Client: What are the two sequences?

Consultant: The target is a rhodanese-like domain-containing protein from Gammaproteobacteria: MSKYVFYIILEKLNIRFKQSMIKKLLFFVLCAMATTACAEQTSPQKTSVQTVQANEQGIWIDVRTADEYNNGHLPQAVNITHTQIAEQISQIAPDKNQAIHLYCQSGRRAEIARNVLLEMRYDNVTNHGGYADVLKNQAK

The starting binder is an antibody Fv: VH: EVQLVESGGGLVQPGGSLRLSCAASGFTVSEYLMSWVRQAPGKGLEWVASISPKYDDIDYADSVKGRFTISADTSKNTAYLQMNSLRAEDTAVYYCARYNLYLTALELWGQGTLVTVSS VL: DIQMTQSPSSLSASVGDRVTITCRASQDVKIVLAWYQQKPGKAPKLLIYSYRNLQSGVPSRFSGSGSGTDFTLTISSLQPEDFATYYCQQAFSDSWTFGQGTKVEIK

Backbone model:
């Protein structure tokens, strides 16, 4: 039930997302499948059509405690507790349109964090639920 | 119909034990964060414990840590509060409540069950 | 723990009066503040969630407002069924706390 209600809310929030952001995200996913492409950006030789922004994959934030994070977390996730995210998010995501991906132990703290960020006018924030659920989805 | 029904309250001596039950109907307990909130006679509300059964994610109030255990049985669609080492200050009506993740609030409450700890 | 302090502890009012109840948190709870109504012998009932949003079925005479530490519940025109005790509650932290309650009585 709660996952179905969450899906309906995401569909309504889809109206707020600009179509260009979704298309840019799909293009970035294709670039991310070639993991060596991130390593090649150490050379500033060419600034042509290949300057697709790496941050369009989004920023992953584990909003659990530091102890929970240290006992196991997504490799790409930074740790900012849900109680500190309002004060720290601008350092990580100064662009309010940046895709932000949240998870915690069960989804509760991540939903609080999402609501806090929405009040701060971040318009592209997703609650992915619990760490175990995110691990299952990432293992593909 | 969506509802919560508490049971298991009664009179118990200090140091005794009691198990409260919270039977849910109209929804699946394992999909929600379930909470116990108590109210001493003539007093305000005090949160006691919460469980998200799907993730086995549990929090306790400091006043009950080590004495109370919250649990859930998905096959019976029921949450429980095992209360051990009971004290006079544990005397209260105990409410079971369902947390709504998106409202960030306790949206559905049972009728309560009275626990009296007295010699 | 985050302490929640309500003001006043009780008040007397007449039908039709505008009633305001305040809730102060000892730490910033952002938007995670709920208001509950409780009548004698009954369970609490959710009125306001996320400090300002009305729960389904709650009359529009109820409203919530505030910021991080200071919150207000307003009843714009008190009705006979509104004589009850009102509680604020934060669920921002992992240890939830309620205010001590505000009893609204008939004058």
């Amino acid at each position: 039930m709660s996952k179905y209600v969450f899906y309906i809310i995401l569909e309504k929030l889809n109206i707020r997302f600009k179509q260009s952001m979704i298309k840019k995200l799909l293009f970035f996913v294709l670039c991310a499948m070639a993991t060596t492409a991130c390593a090649e950006q150490t050379s500033p030789q060419k600034t042509s059509v290949q300057t697709v922004q790496a941050n369009e994959q989004g920023i992953w934030i584990d909003v659990r405690t530091a102890d929970e994070y240290n006992n196991g977390h997504l490799p790409q996730a930074v740790n900012i507790t849900h109680t500190q995210i309002a004060e720290q998010i601008s350092q990580i995501a100064p662009d309010k349109n940046q895709a932000i991906h949240l998870y915690c132990q069960s989804g509760r703290r991540a939903e609080i964090a999402r609501n806090v960020l929405l009040e701060m006018r971040y318009d592209n924030v997703t609650n992915h639920g619990g760490y175990a659920d995110v691990l299952k989805n990432q293992a593909k | 119909e969506v509802q919560l029904v508490e049971s298991g309250g009664g009179l118990v001596q200090p140091g005794g034990s009691l198990r409260l039950s919270c039977a849910a109907s109209g929804f699946t307990v394992s999909e929600y964060l379930m909470s116990w909130v108590r109210q001493a006679p003539g007093k305000g509300l005090e949160w006691v414990a919460s469980i998200s059964p799907k993730y086995d994610d549990i929090d306790y109030a400091d006043s009950v840590k080590g004495r109370f255990t919250i649990s859930a049985d998905t096959s019976k669609n029921t949450a429980y509060l095992q209360m051990n080492s009971l004290r006079a200050e544990d005397t209260a009506v105990y409410y079971c409540a369902r947390y709504n993740l998106y409202l960030t609030a306790l949206e559905l409450w049972g009728q309560g069950t009275l626990v009296t700890v007295s010699s | 723990d985050i302490q929640m302090t309500q003001s006043p502890s009780s008040l007397s009012a007449s039908v039709g009066d505008r009633v305001t109840i305040t809730c102060r948190a000892s730490q910033d709870v952002k938007i995670v503040l709920a208001w509950y109504q409780q009548k004698p012998g009954k369970a609490p009932k959710l009125l306001i969630y996320s400090y300002r949003n009305l729960q389904s079925g709650v009359p529009s005479r109820f409203s919530g407002s505030g910021s991080g530490t200071d919150f207000t519940l307003t009843i714009s025109s008190l009705q006979p069924e509104d004589f009850a005790t009102y509680y604020c509650q934060q669920a921002f932290s992992d240890s939830w706390t309620f205010g001590q309650g505000t009893k609204v009585e008939i004058k």

Client: And the site?

Consultant: It is mostly helical, including target His82, Thr83 and the stretch from Arg108 to Glu119, beside a loop carrying Gln105 to Gly107. Numbering runs sequentially along each chain; residues marked heavy or light are the antibody's, all others the target's. Nothing here has been made or tested, so structures and binding effects alike are predictions. Each design is compared with the incumbent, the best so far.

Client: What about phenylalanine in place of heavy Tyr102, with serine in place of light Arg52?

Consultant: The modelled interface deteriorates sharply, leaving no reliable pose. Heavy Tyr102 rests against target Glu111 in the incumbent, and light Arg52 forms a salt bridge with Glu119 that serine cannot supply. Either mutation could be responsible.

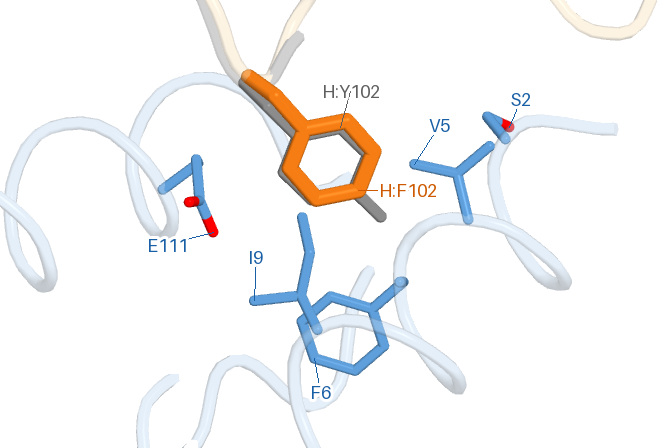
Phenylalanine in place of heavy Tyr102, overlaid on the earlier pose near target Phe6 and Glu111, with the old side chain gray, the new orange and target residues blue. Only one of the repeated predictions is pictured each time, with dashes for its possible hydrogen bonds; the discussion ignores those that don't recur across predictions.

Client: And that phenylalanine with alanine in place of heavy Ser52?

Consultant: Predicted binding is about unchanged. The pose shifts, but phenylalanine still meets Glu111, and alanine, like serine, only grazes Ser106. Both hydroxyls seem dispensable, which casts suspicion on the light Arg52 mutation.

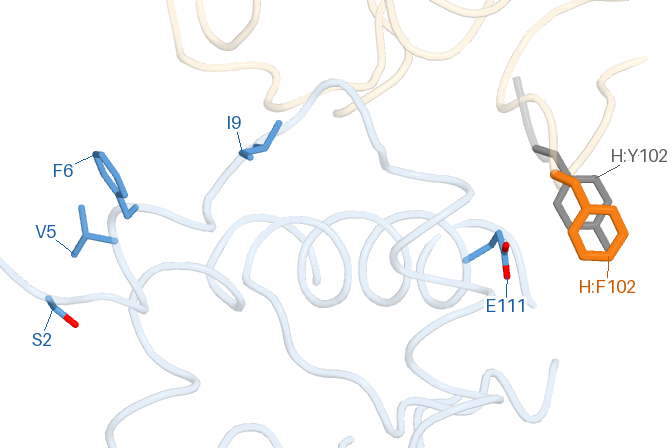
Phenylalanine in place of heavy Tyr102, near target Phe6 and Glu111.

Client: Glutamate in place of heavy Asp57?

Consultant: That is predicted to diminish binding greatly, and no dependable pose emerges. Aspartate sits against target Gln105 and hydrogen-bonds to Ser106. Glutamate keeps the charge, so its extra length probably spoils the fit.

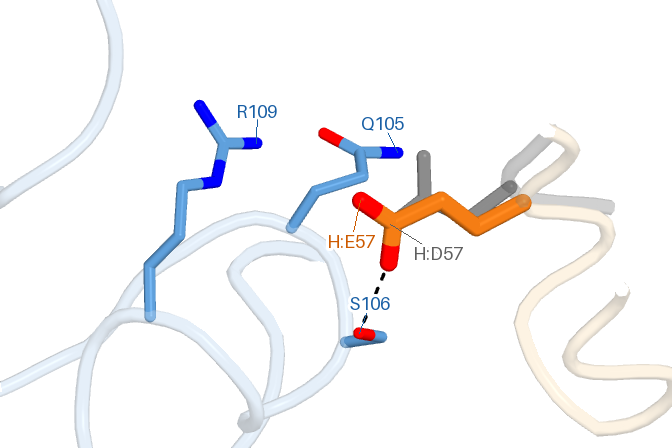
Glutamate in place of heavy Asp57, with target Gln105 and Ser106.

Client: Phenylalanine in place of heavy Tyr32, and arginine in place of light Lys30?

Consultant: The modelled interface holds level. Arginine keeps lysine's contact with target Val116 but not its salt bridge to Glu87. The phenylalanine brushes Ser2 and Val5, where tyrosine has no consistent contact.

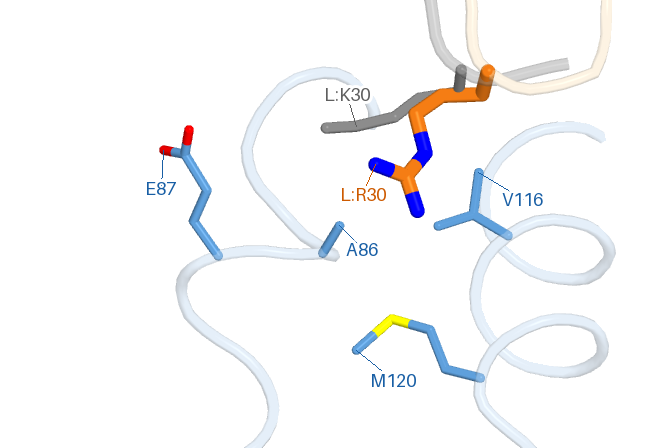
Arginine in place of light Lys30, with target Glu87 and Val116.

Client: Glycine in place of heavy Tyr32, and arginine in place of light Ser93?

Consultant: This design is far less likely to bind, by the model, and has no trustworthy pose. The old contacts explain little, as light Ser93 merely skims Arg108. Glycine might loosen its loop, or arginine might repel Arg108.

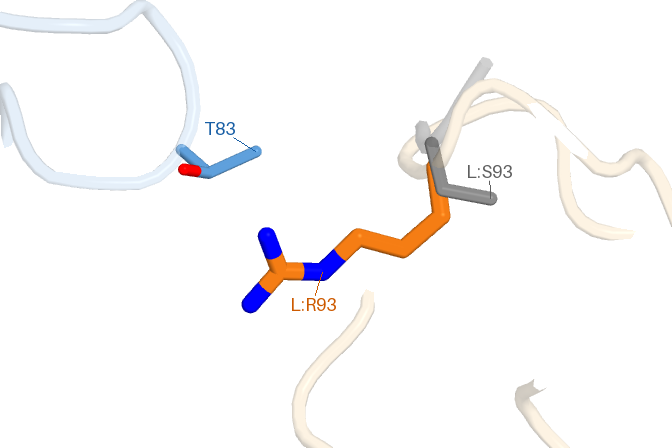
Arginine in place of light Ser93, overlaid on the earlier pose near target Thr83.

Client: Valine in place of heavy Tyr32, and histidine in place of light Phe92?

Consultant: The modelled interface deteriorates severely, with no settled pose. Light Phe92 lies against target Thr83 and Ile112 while its backbone hydrogen-bonds to His82. A more polar ring may suit that patch poorly, though valine could share the blame.

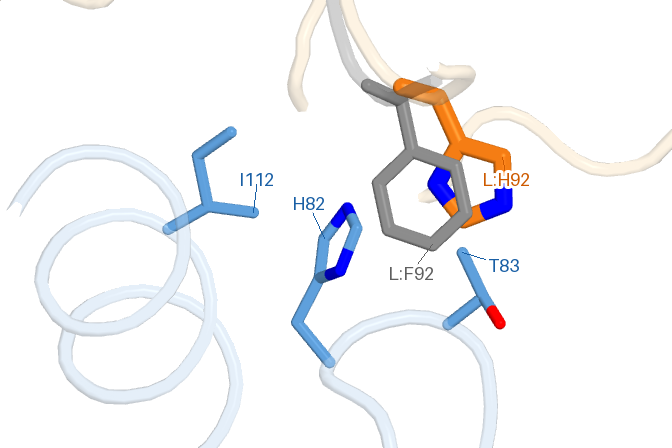
Histidine in place of light Phe92, overlaid on the earlier pose beside target His82, Thr83 and Ile112.

Client: Tyrosine in place of light Lys30?

Consultant: It is predicted to boost binding, and this becomes the incumbent. The Glu87 salt bridge goes, but the ring covers Ala86 as well as Val116, plausibly a better match for these nonpolar residues. That apparently outweighs other losses: light Val32 leaves Ile112, light Arg52 releases Glu119, and light Ala91 drops its backbone hydrogen bond to Arg108.

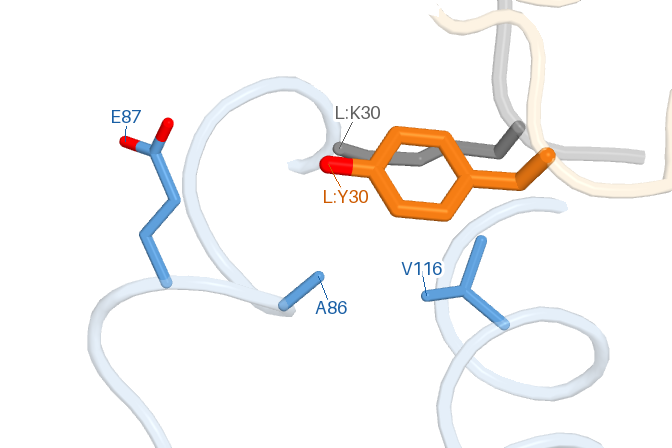
Tyrosine in place of light Lys30, with target Ala86, Glu87 and Val116.

Client: Isoleucine in place of light Phe92, and asparagine in place of light Asp94?

Consultant: Together they are predicted to diminish binding greatly. Isoleucine stays by His82 and Thr83 but misses Ile112, and asparagine reduces the Arg108 salt bridge to a hydrogen bond. The pose moves, taking light Tyr30 from Val116 toward Thr83.

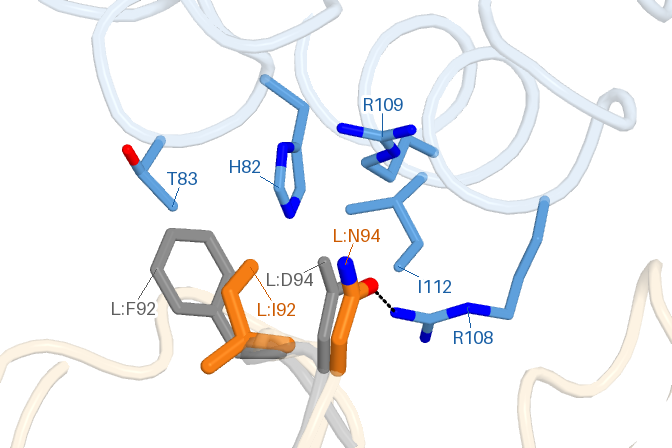
Isoleucine and asparagine in place of light Phe92 and Asp94, near target Arg108 and Ile112, with the old binder overlaid on the new pose.

Client: Valine in place of light Tyr30, and tryptophan in place of light Asp94?

Consultant: Binding is far less likely, by the model, and the pose is uncertain. Valine may be too short to span Ala86 and Val116, and tryptophan has no charge to pair with Arg108. Their effects cannot be separated.

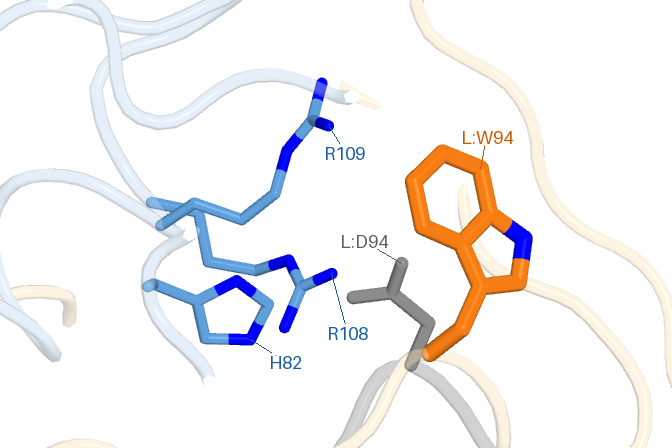
Tryptophan in place of light Asp94, with target His82, Arg108 and Arg109.

Client: Glutamine in place of light Ser93?

Consultant: Predicted binding stays much the same, despite a shifted pose. Either side chain only brushes Arg108, so there seems to be room for a longer neutral residue.

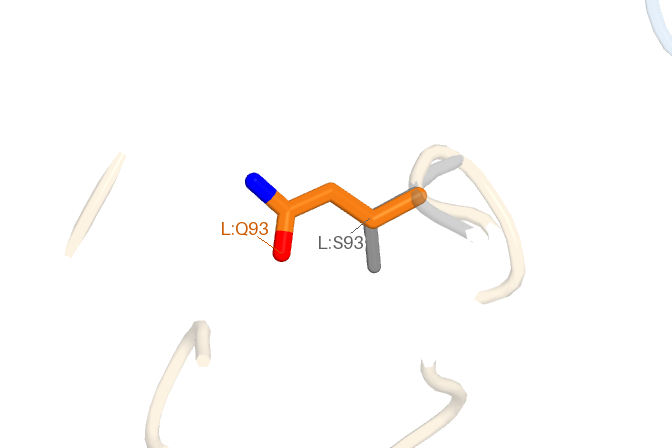
Glutamine in place of light Ser93, with the old binder overlaid on the new pose.

Client: Glutamine in place of heavy Leu33, and lysine in place of heavy Tyr102?

Consultant: The modelled interface improves, and both mutations join light Tyr30 in the incumbent. The contacts don't explain why. Glutamine only skims Arg108, which leucine presses against, and lysine gives up tyrosine's Glu111 contact without finding a steady partner. The pose shifts, and heavy Leu101 also leaves Arg108. Neither mutation can take sole credit.

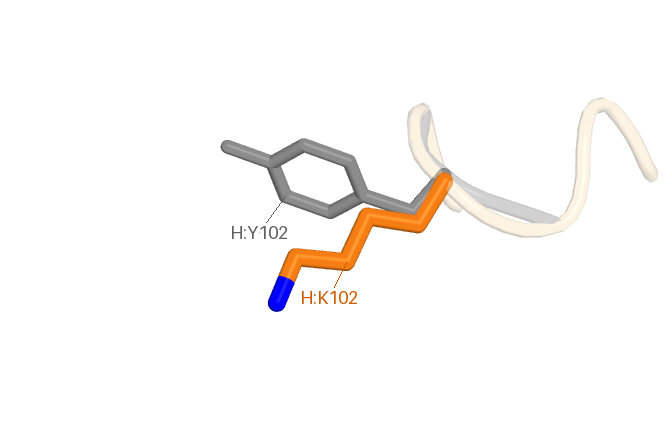
Lysine in place of heavy Tyr102, with the old binder overlaid on the new pose.

Client: Methionine in place of light Tyr30?

Consultant: The modelled interface deteriorates. Methionine keeps Val116 but loses Ala86, suggesting that the ring's breadth matters. Some earlier contacts return, but a salt bridge between heavy Asp59 and target Arg108 disappears.

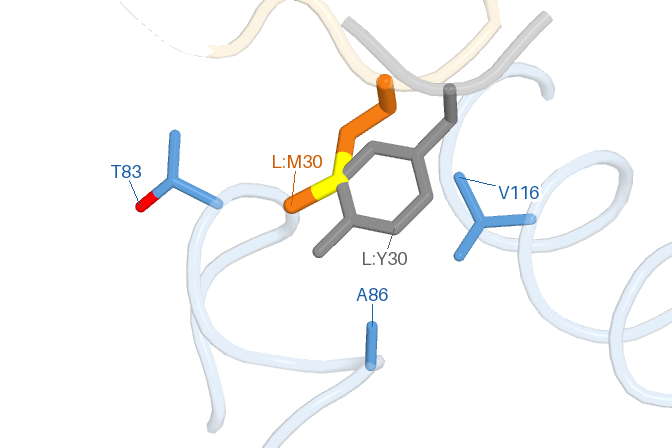
Methionine in place of light Tyr30, with target Ala86 and Val116.

Client: Aspartate in place of heavy Ser52, and glutamine in place of heavy Leu101?

Consultant: The design is about as likely to bind, by the model. Aspartate touches Ser106 more fully than serine. Glutamine keeps leucine's contacts with Gly107 and Glu111, and also reaches Arg108, hydrogen-bonding to its backbone.

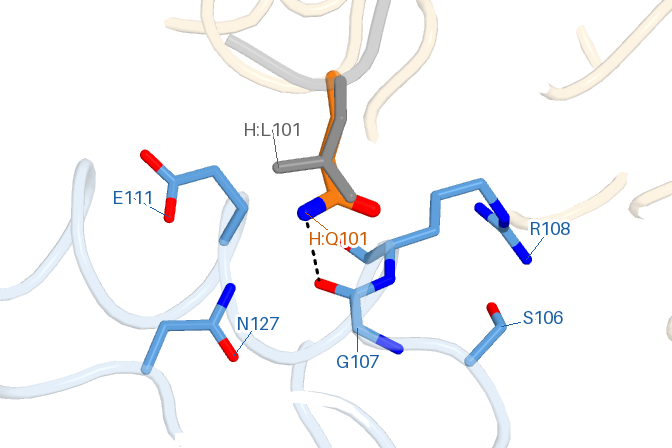
Glutamine in place of heavy Leu101, with target Gly107, Arg108 and Glu111.

Client: And that glutamine alone?

Consultant: The modelled interface again holds steady. Glutamine now hydrogen-bonds to the backbones of Gly107 and Arg108, perhaps only repaying the cost of shedding water from its amide.

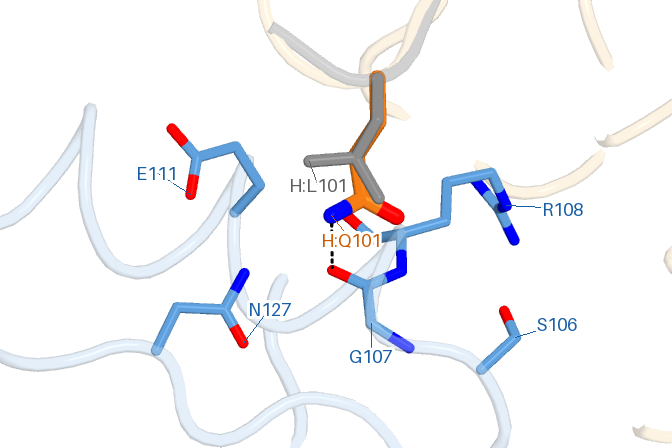
Glutamine in place of heavy Leu101, near target Gly107 and Arg108, with the old binder overlaid on the new pose.

Client: Leucine in place of heavy Thr104?

Consultant: Predicted binding hardly changes. Threonine grazes Ile112 and Asn115, while leucine lies against Glu111 and Asn115. Those polar neighbours may offer a hydrophobic side chain little reward.

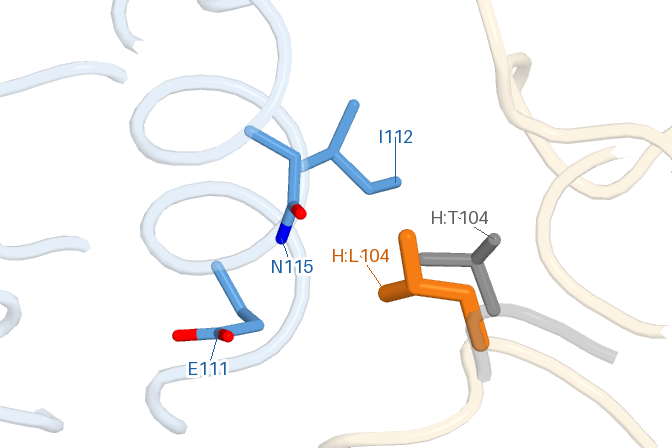
Leucine in place of heavy Thr104, with target Glu111, Ile112 and Asn115.

Client: Tryptophan in place of heavy Asp59, and threonine in place of light Phe92?

Consultant: This is predicted to diminish binding drastically, with no credible pose. It removes both an acid paired with Arg108 and the ring covering Thr83 and Ile112; either could matter.

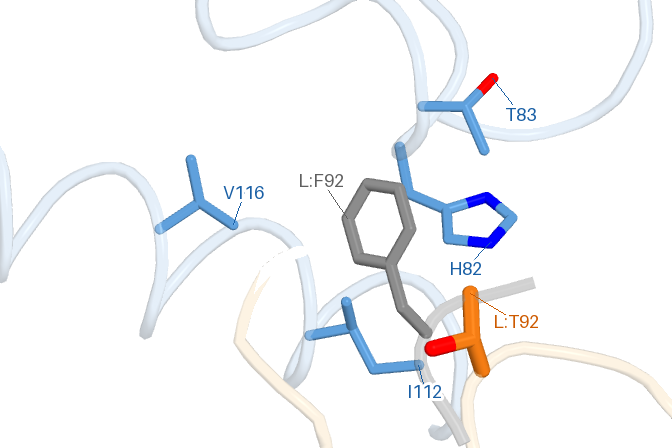
Threonine in place of light Phe92, with target His82, Thr83 and Ile112.

Client: Isoleucine alone in place of light Phe92?

Consultant: Binding is less likely, by the model. The backbone bond to His82 survives, but the Ile112 contact goes, suggesting isoleucine lacks the reach. Heavy Tyr55 and heavy Asp57 also leave Gln105, and heavy Asp59 releases Arg108. The larger drop when light Asp94 changes too hints that its charge matters, though the incumbents differ.

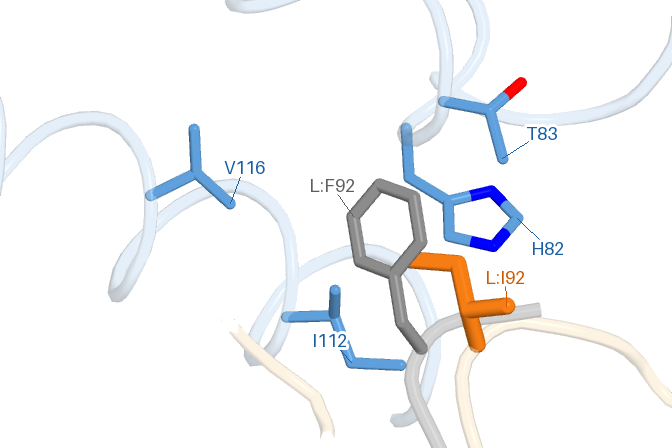
Isoleucine in place of light Phe92, with target His82, Thr83 and Ile112.

Client: Which design is best overall?

Consultant: The one with light Tyr30, heavy Gln33 and heavy Lys102. Its interface is confidently modelled, and it is predicted to bind better than the start: VH: EVQLVESGGGLVQPGGSLRLSCAASGFTVSEYQMSWVRQAPGKGLEWVASISPKYDDIDYADSVKGRFTISADTSKNTAYLQMNSLRAEDTAVYYCARYNLKLTALELWGQGTLVTVSS VL: DIQMTQSPSSLSASVGDRVTITCRASQDVYIVLAWYQQKPGKAPKLLIYSYRNLQSGVPSRFSGSGSGTDFTLTISSLQPEDFATYYCQQAFSDSWTFGQGTKVEIK

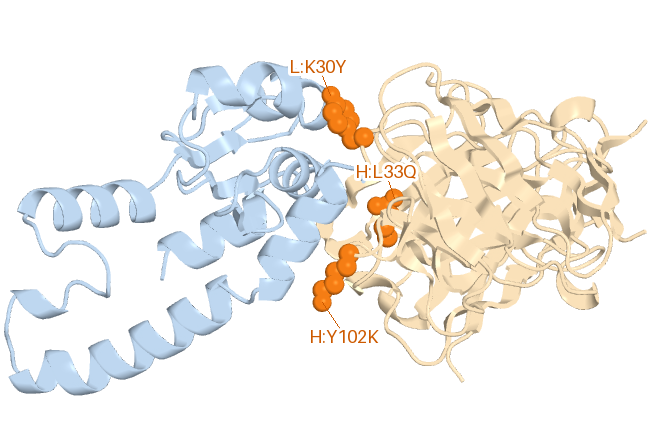
The final complex, with the target pale blue, the binder pale orange and mutated side chains as orange spheres.

Client: So what does this target want?

Consultant: The predictions favor aromatic rings on its nonpolar patches: light Tyr30 over Ala86 and Val116, and light Phe92 over Thr83 and Ile112. They favor acids around Arg108, at heavy Asp59 and light Asp94, although these are only ever mutated alongside other residues, and a short acid, heavy Asp57, at Ser106.

Heavy Tyr55 hydrogen-bonding to Asp133, heavy Tyr99 against Arg108 and light Ile31 against Asn115 and Glu119 also carry the interface, with no alternatives tried. Heavy positions 52, 101 and 104 and light 93 tolerate some change without gain. The predictions argue against lengthening heavy Asp57, replacing either light-chain ring with an aliphatic side chain and, more tentatively, removing the acids beside Arg108.